# Nanobody edits at the interface with a DUF1934 protein

The target was a DUF1934 domain-containing protein from the Terrabacteria group.

Target sequence: MKAKIELRVGEQREKVISDGVGFYSKGRLRYFELDQKTKQEVWFDQDKIEIVRKGEVETRLRFRRFGLSSCEVNSQYGCMQVPVRLLKYEIYPLGIYLSYQMNEEDLYHFYWNIEPLG

Starting nanobody (numbered sequentially, not by an antibody scheme): QVQLQESGGGLVQPGGSLRLSCAASGSSRIFNVMGWYRQTPGNQRELVATITSGGIKNYADSLKGRFTISRENAENTVYLQMNSLKPEDTAIYYCKYVYFEPLPDPHEYWGQGTQVTVSS

Predicted structure:
Amino acid sequence: MKAKIELRVGEQREKVISDGVGFYSKGRLRYFELDQKTKQEVWFDQDKIEIVRKGEVETRLRFRRFGLSSCEVNSQYGCMQVPVRLLKYEIYPLGIYLSYQMNEEDLYHFYWNIEPLG
Amino acid sequence: QVQLQESGGGLVQPGGSLRLSCAASGSSRIFNVMGWYRQTPGNQRELVATITSGGIKNYADSLKGRFTISRENAENTVYLQMNSLKPEDTAIYYCKYVYFEPLPDPHEYWGQGTQVTVSS
């Protein structure tokens, strides 16, 4: 179904990545970033979340509460596997929070807000 | 902030060899891309070679076979072995360091450049 999908990043939710009409179904989000060119697809359930971002660089993030998490980066330089570690993953009726560490250094906080249309 | 220190440039005769080195320091990520670009006056920087921390190498087509890129991950250092040097290889050679976030823009850092001059 169509939904307004907002994605904010940062500990204080300070950066807007997406804020527009996308598609929401059980366990799946599809939307464009603000540039209307970079596409994100999210598959999620209570135990795992997968995020594919298709821009100039393609990334595939896979987080699991139990088991290995992974990040694959495809760029002009080639394909790289980058270590990631799940810190927090919470699902709400119309929202998702994700926090993780990347490359053993960088911390990320993702906040999705979903507003069904119709 | 990542800082890059280049060395190994200089004057060499045609047909000679040079080995460039570049060490990255600061808050460097373990998983990154390093490489070399070169620039002549009046032109944009052009790719010479890149290598990922996982060992994937890319070369400009015209330089394949004469130049070899390698790296030592424990010291976060990239090398460029340049053989069979020609006068047209004369340029400033810049080291580049790249790492990725989950968002669109890779982070890029450039060295100050080292001059390579191929002349008799």

Every structure and binding outcome below was derived from a computed interface, and none was measured.

## 1. Candidate F31P, N58I, L103Y

Together, F31P, N58I and L103Y were predicted to improve binding over the starting design, and this candidate became the reference. In CDR3, L103 had touched target V9 and I17, whereas tyrosine lay against K15 and I17. In CDR2, I58 replaced a hydrogen bond to the backbone of target Y77 with nonpolar contact. In CDR1, P31 lost the phenylalanine's contacts with target V82, P83 and N103. No single edit could be credited.

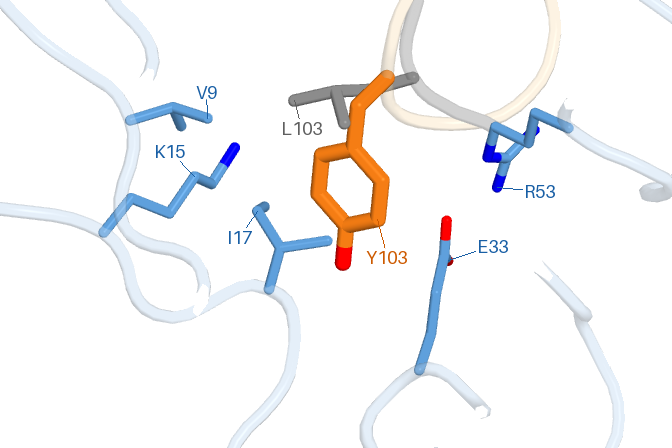
Binder edit L103Y, with the old side chain gray, the new one orange and target V9, K15, I17, E33 and R53 blue. Dashes in these pictures mark polar contacts in a single prediction; only those that persist from model to model count as bonds in the text.

## 2. Candidate P104A

P104A came out ahead in the prediction and was carried forward. The CDR3 proline had only grazed target R53, while alanine formed a backbone hydrogen bond with it, and binder F100 regained contact with target V57. Removing the proline ring may have let the loop settle against the target.

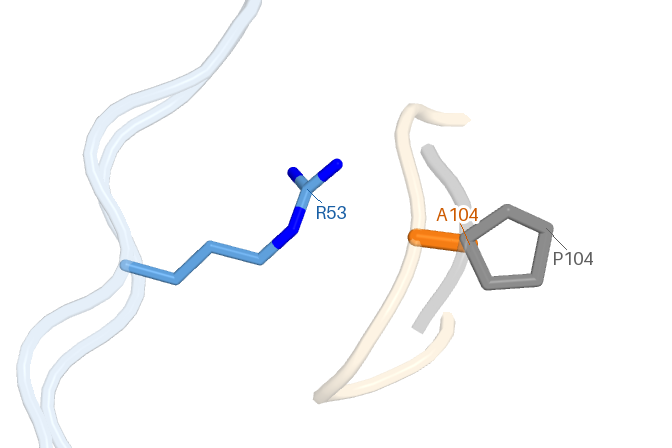
Binder edit P104A beside target R53.

## 3. Candidate G54V

G54V left predicted binding about the same, so the reference stood. Neither glycine nor valine at this CDR2 position made a lasting contact with the target, and gains elsewhere were accompanied by losses.

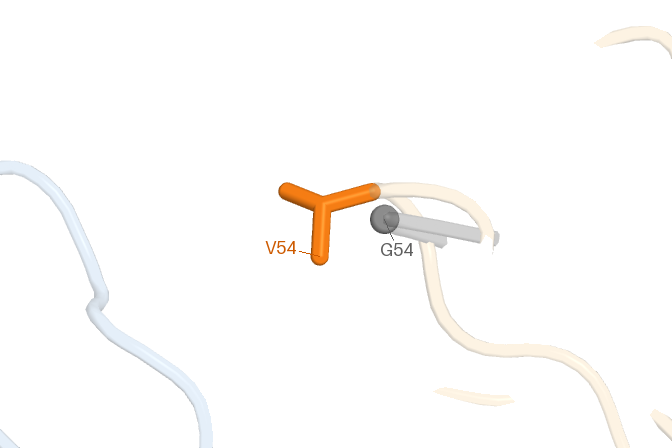
Binder edit G54V, with no target residue near enough to draw.

## 4. Candidate P102S

P102S was predicted to impair binding severely and was discarded. The CDR3 proline had rested against target M102 and Y108. The serine variant could not be placed reliably, so its contacts were unknown. A flexible, polar residue probably sacrificed both nonpolar contact and loop shape.

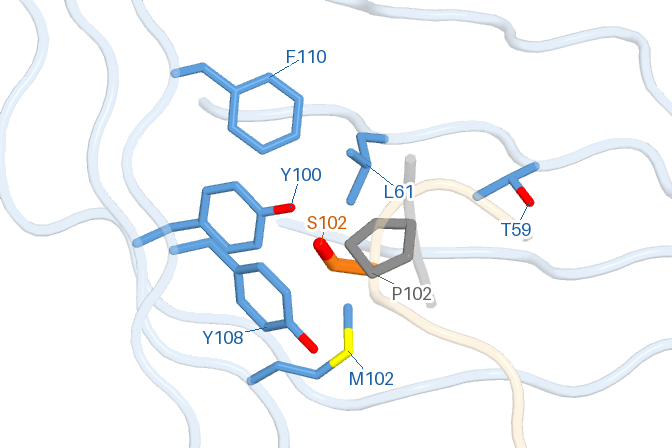
Binder edit P102S, overlaid on the earlier pose near target Y100, M102, Y108 and F110.

## 5. Candidate R29S, G54V

Combining R29S with G54V put the candidate ahead in the prediction, making it the reference. In CDR1, R29 had formed a salt bridge with target D106 and a hydrogen bond with Y108, while serine merely brushed D106. V54 now reached target M80, and binder E108 no longer sat near the like-charged target E56. Since G54V alone had been neutral, the gain probably required R29S, by itself or in combination. The salt bridge was apparently dispensable.

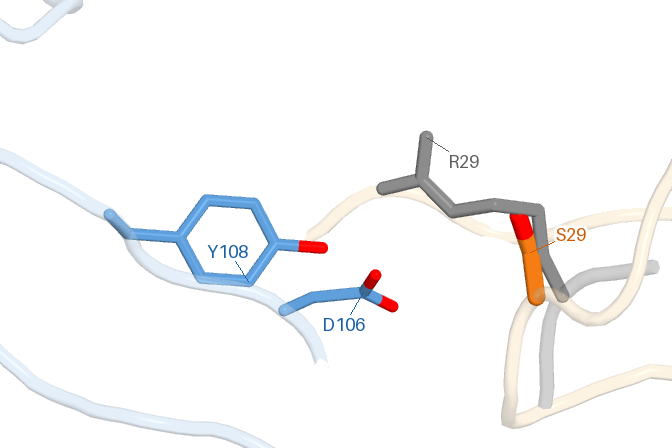
Binder edit R29S near target D106 and Y108.

## 6. Candidate I30S, V54Y, Y103F

With I30S, V54Y and Y103F, the candidate fell behind in the prediction and was dropped. S30 traded isoleucine's contacts with target V82 and N103 for a hydrogen bond to D106. Y54 extended from target M80 to V82, P83 and N103. F103 stayed beside target V9, Y108 and F110 but lost tyrosine's contact and hydrogen bond with K15. The missing hydroxyl may have mattered, although it was not tested alone.

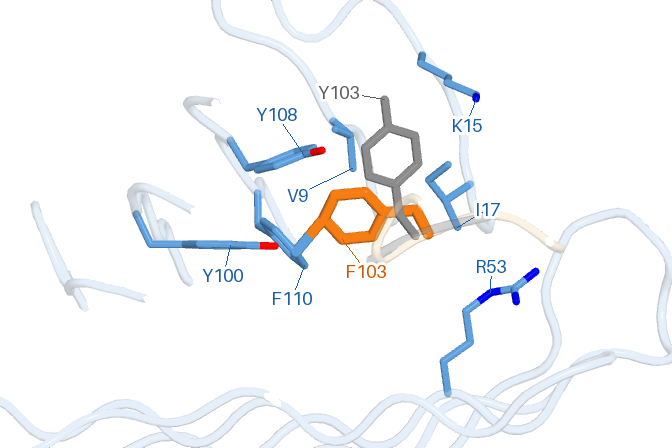
Binder edit Y103F among target V9, K15, I17, Y108 and F110.

## 7. Candidate V33P, V54I, Y103L

V33P, V54I and Y103L sharply impaired predicted binding, and the reference was retained. No dependable pose emerged. In the reference, V33 had touched target Y77 and M80, V54 had touched M80, and Y103 had spanned target V9, K15, Y108 and F110. Proline might have distorted the backbone at the end of CDR1, but the edits could not be separated.

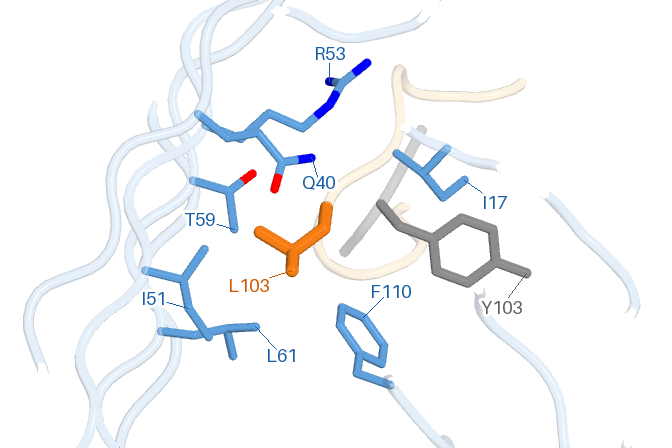
Binder edit Y103L near target I17, R53, L61 and F110.

## 8. Candidate I58F, Y103F, A104G

The candidate carrying I58F, Y103F and A104G came out far behind in the prediction and was set aside. F58 lost isoleucine's contact with target Y77. F103 left target V9, K15 and Y108 for Q40, I51, R53 and L61. G104 kept the backbone hydrogen bond to target R53, though its flexibility may have allowed the loop to shift.

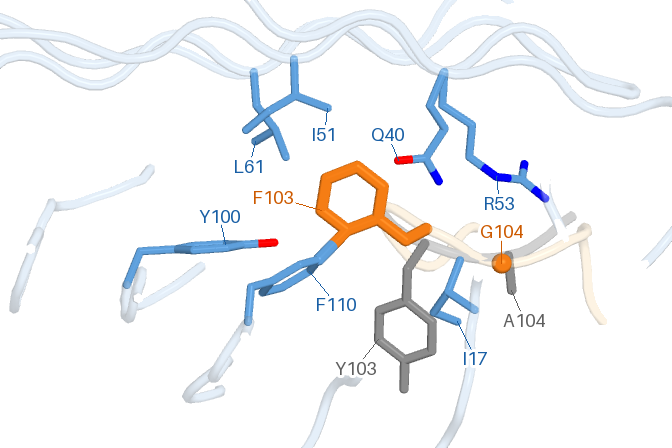
Binder edits Y103F and A104G near target Q40, I51, R53, L61 and F110.

## 9. Candidate T50I, F100M, Y103R

Predicted binding was heavily impaired by T50I, F100M and Y103R, and none was kept. The variant's placement was too uncertain to assign contacts. In the reference, T50 had adjoined target Y77, and F100 had nestled among target V57, V73, S75, Y77 and M80. Losing both CDR3 rings and introducing a positive charge near target K15 and R53 were plausible causes.

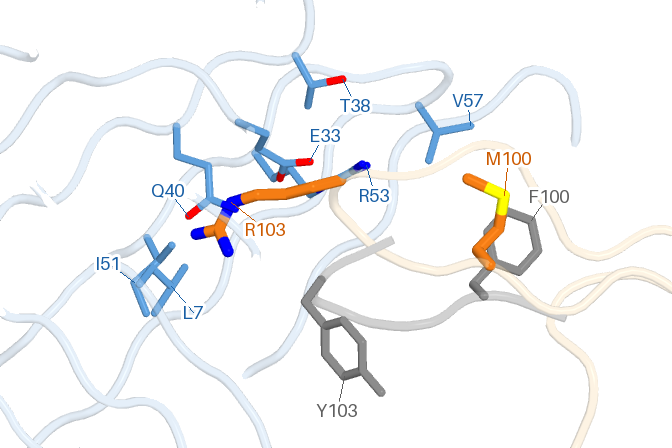
Binder edits Y103R and F100M, overlaid on the earlier pose near target E33, Q40, I51, R53 and V57.

## 10. Candidate T52Y

T52Y finished far behind the reference in the prediction and was rejected. The CDR2 threonine had fitted against target Y77 and M80. Tyrosine retained M80 and hydrogen-bonded to the Y77 backbone, but binder P31 lost target M80 and V82, and binder V33 lost Y77. The bulky ring probably displaced its neighbours, a cost that new hydrogen bonds did not repay.

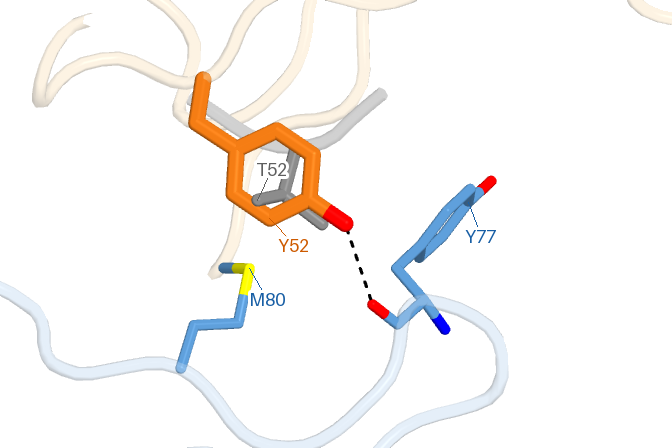
Binder edit T52Y beside target Y77 and M80.

## 11. Candidate T52N, F100H, Y103H

T52N, F100H and Y103H were jointly predicted to impair binding, leaving the reference unchanged. N52 exchanged close packing with target Y77 for a hydrogen bond to its backbone. H100 kept target V57 and V73 but lost S75, Y77 and M80, and H103 lost target K15. These more polar residues seemed less suited to a largely nonpolar surface.

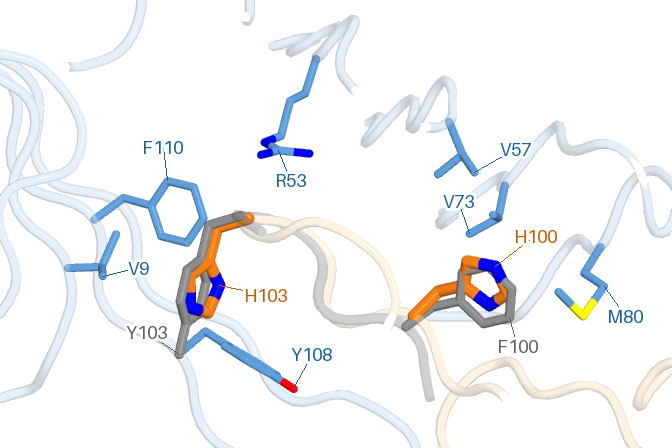
Binder edits Y103H and F100H near target V9, V57, V73, M80, Y108 and F110.

## 12. Candidate S28L, Y99K, E101L

S28L, Y99K and E101L came out ahead in the prediction, and the candidate became the reference. Position 28 made no persistent contact before or after. In CDR3, K99 gave up tyrosine's marginal contact with target Y108, and L101 acquired one that glutamate had lacked. Binder Y103 lost target F110 and its backbone hydrogen bond to R53. The contacts did not explain the gain.

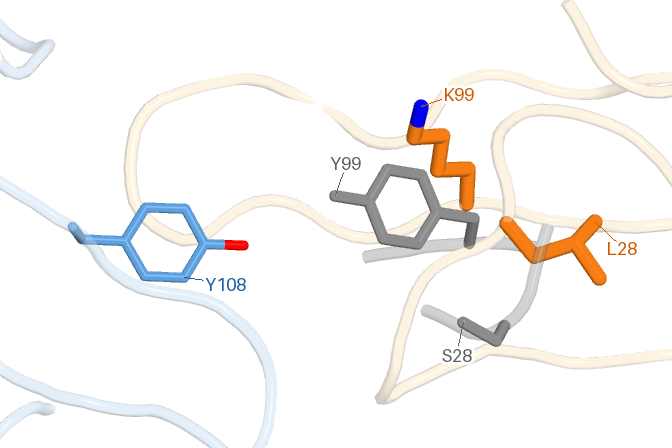
Binder edits S28L and Y99K, shown with target Y108.

## 13. Candidate Y103D

On its own, Y103D was predicted to impair binding and was not adopted. Tyrosine had covered target V9, K15, I17 and Y108. Aspartate kept V9 and formed a salt bridge with K15 but lost the others. Broad contact from a ring apparently counted for more than the charge pair.

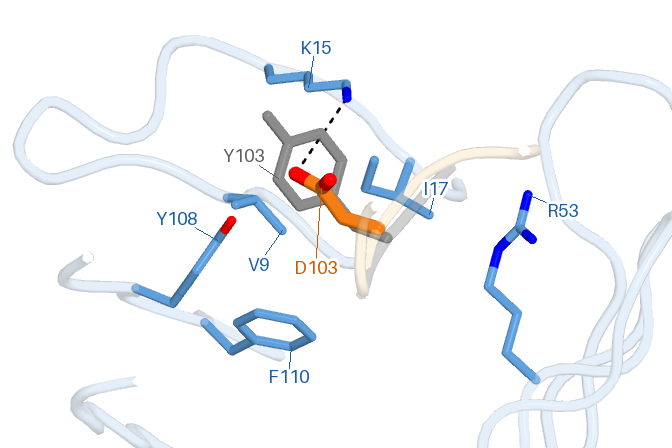
Binder edit Y103D among target V9, K15, I17 and Y108.

## 14. Candidate I30N, V54M, D105Q

The prediction placed I30N, V54M and D105Q behind the reference, which was retained. N30 kept target N103 and added a hydrogen bond to E105, while M54 reached beyond target M80 to V82. In CDR3, D105 had made a salt bridge with target R53 and a hydrogen bond to the E56 backbone, whereas glutamine only skimmed them. That loss was the likeliest cause, despite relieving a like-charge pairing with E56.

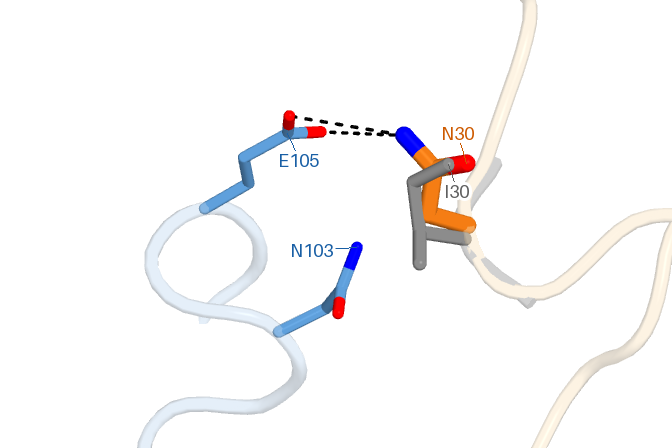
Binder edit I30N beside target N103 and E105.

## 15. Candidate I30S, V54F

I30S with V54F made no clear difference to predicted binding, and neither was carried forward. S30 preserved contact with target N103 and added a backbone hydrogen bond to E105. F54 spread from target M80 onto V82 and P83, but binder I56 lost target G78. The wider contact brought no evident net benefit.

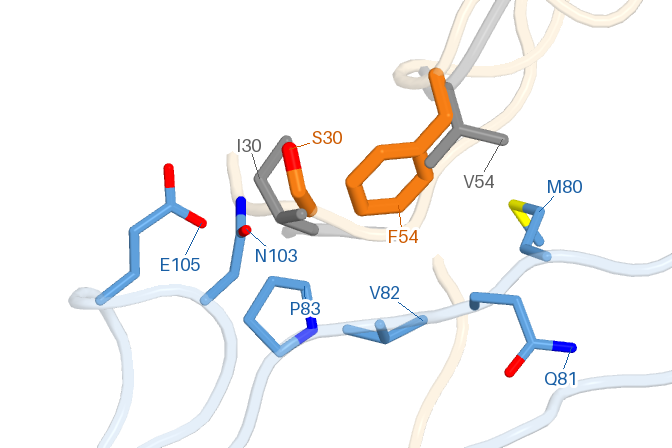
Binder edits V54F and I30S near target M80, V82, P83, N103 and E105.

## 16. Candidate I30N, P31D, Y103V

I30N, P31D and Y103V left the candidate far behind in the prediction, and it was discarded. N30 drew back from target N103. D31 hydrogen-bonded to that residue but lost proline's contact with target M80. V103 touched only target F110, abandoning V9, K15, I17 and Y108, and binder F100 lost target V57 and Y77. Nonpolar contact thus thinned in both loops, which may explain the result.

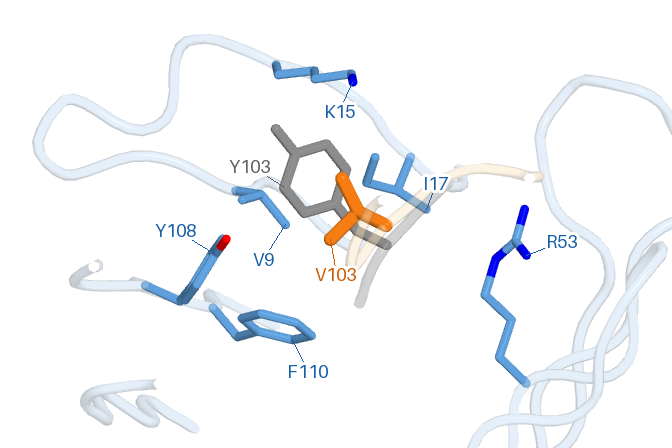
Binder edit Y103V near target V9, K15, I17, Y108 and F110.

## 17. Candidate T50S, P106Y

T50S and P106Y were predicted to impair binding greatly, so the reference stood. Like threonine, S50 touched target Y77. In CDR3, Y106 kept proline's contact with target V57 and added hydrogen bonds to E56 and Q76. The contacts did not account for the decline, although proline may have helped shape the loop.

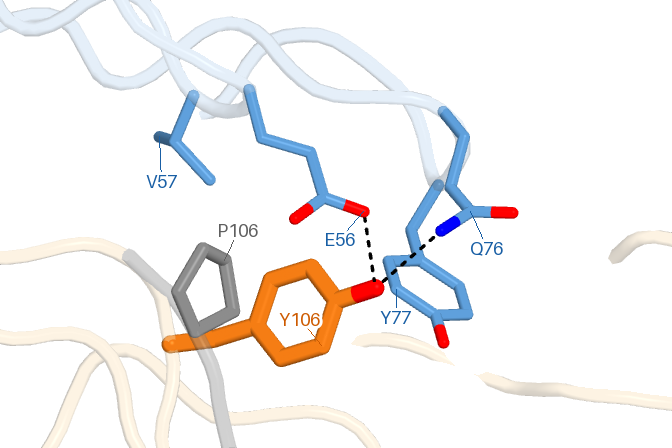
Binder edit P106Y near target E56, V57, Q76 and Y77.

## What the predictions favored

Candidate 12 was the best design, with a confidently modelled interface and predicted binding far better than at the start. It carried S28L, R29S, F31P, G54V, N58I, Y99K, E101L, L103Y and P104A.

Final sequence: QVQLQESGGGLVQPGGSLRLSCAASGSLSIPNVMGWYRQTPGNQRELVATITSVGIKIYADSLKGRFTISRENAENTVYLQMNSLKPEDTAIYYCKYVKFLPYADPHEYWGQGTQVTVSS

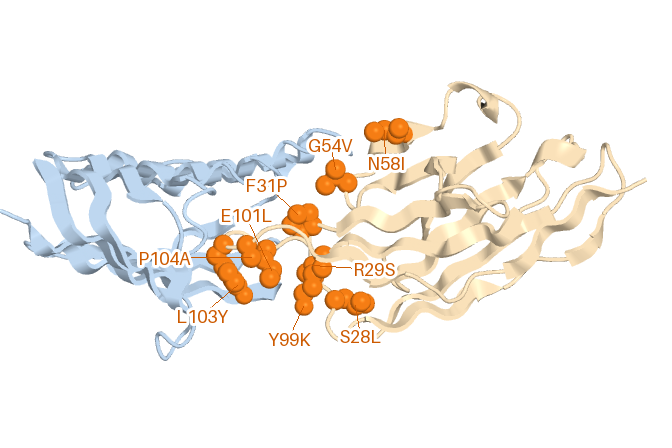
The final complex, with the target pale blue, the binder pale orange and side chains differing from the start as orange spheres.

The predictions favored close, mostly nonpolar coverage of target Y77 and M80. Binder V33, T50, T52, I58, V98 and F100 surrounded Y77, with K96 supplying a hydrogen bond, while P31, T52, V54 and F100 covered M80. Position 52 appeared to need a compact side chain, whereas position 54 seemed to tolerate a larger one.

In the binder's CDR3, the predictions favored proline at 102 against target M102 and Y108, tyrosine at 103 across target V9, K15, I17 and Y108, and alanine over proline at 104. F100, P106 and the D105 salt bridge to target R53 also appeared worth keeping, although they were changed only alongside other residues.

The clearest edits to avoid were T52Y, P102S and Y103D. More generally, the predictions disfavored giving up well-fitted nonpolar contact for an added hydrogen bond or salt bridge.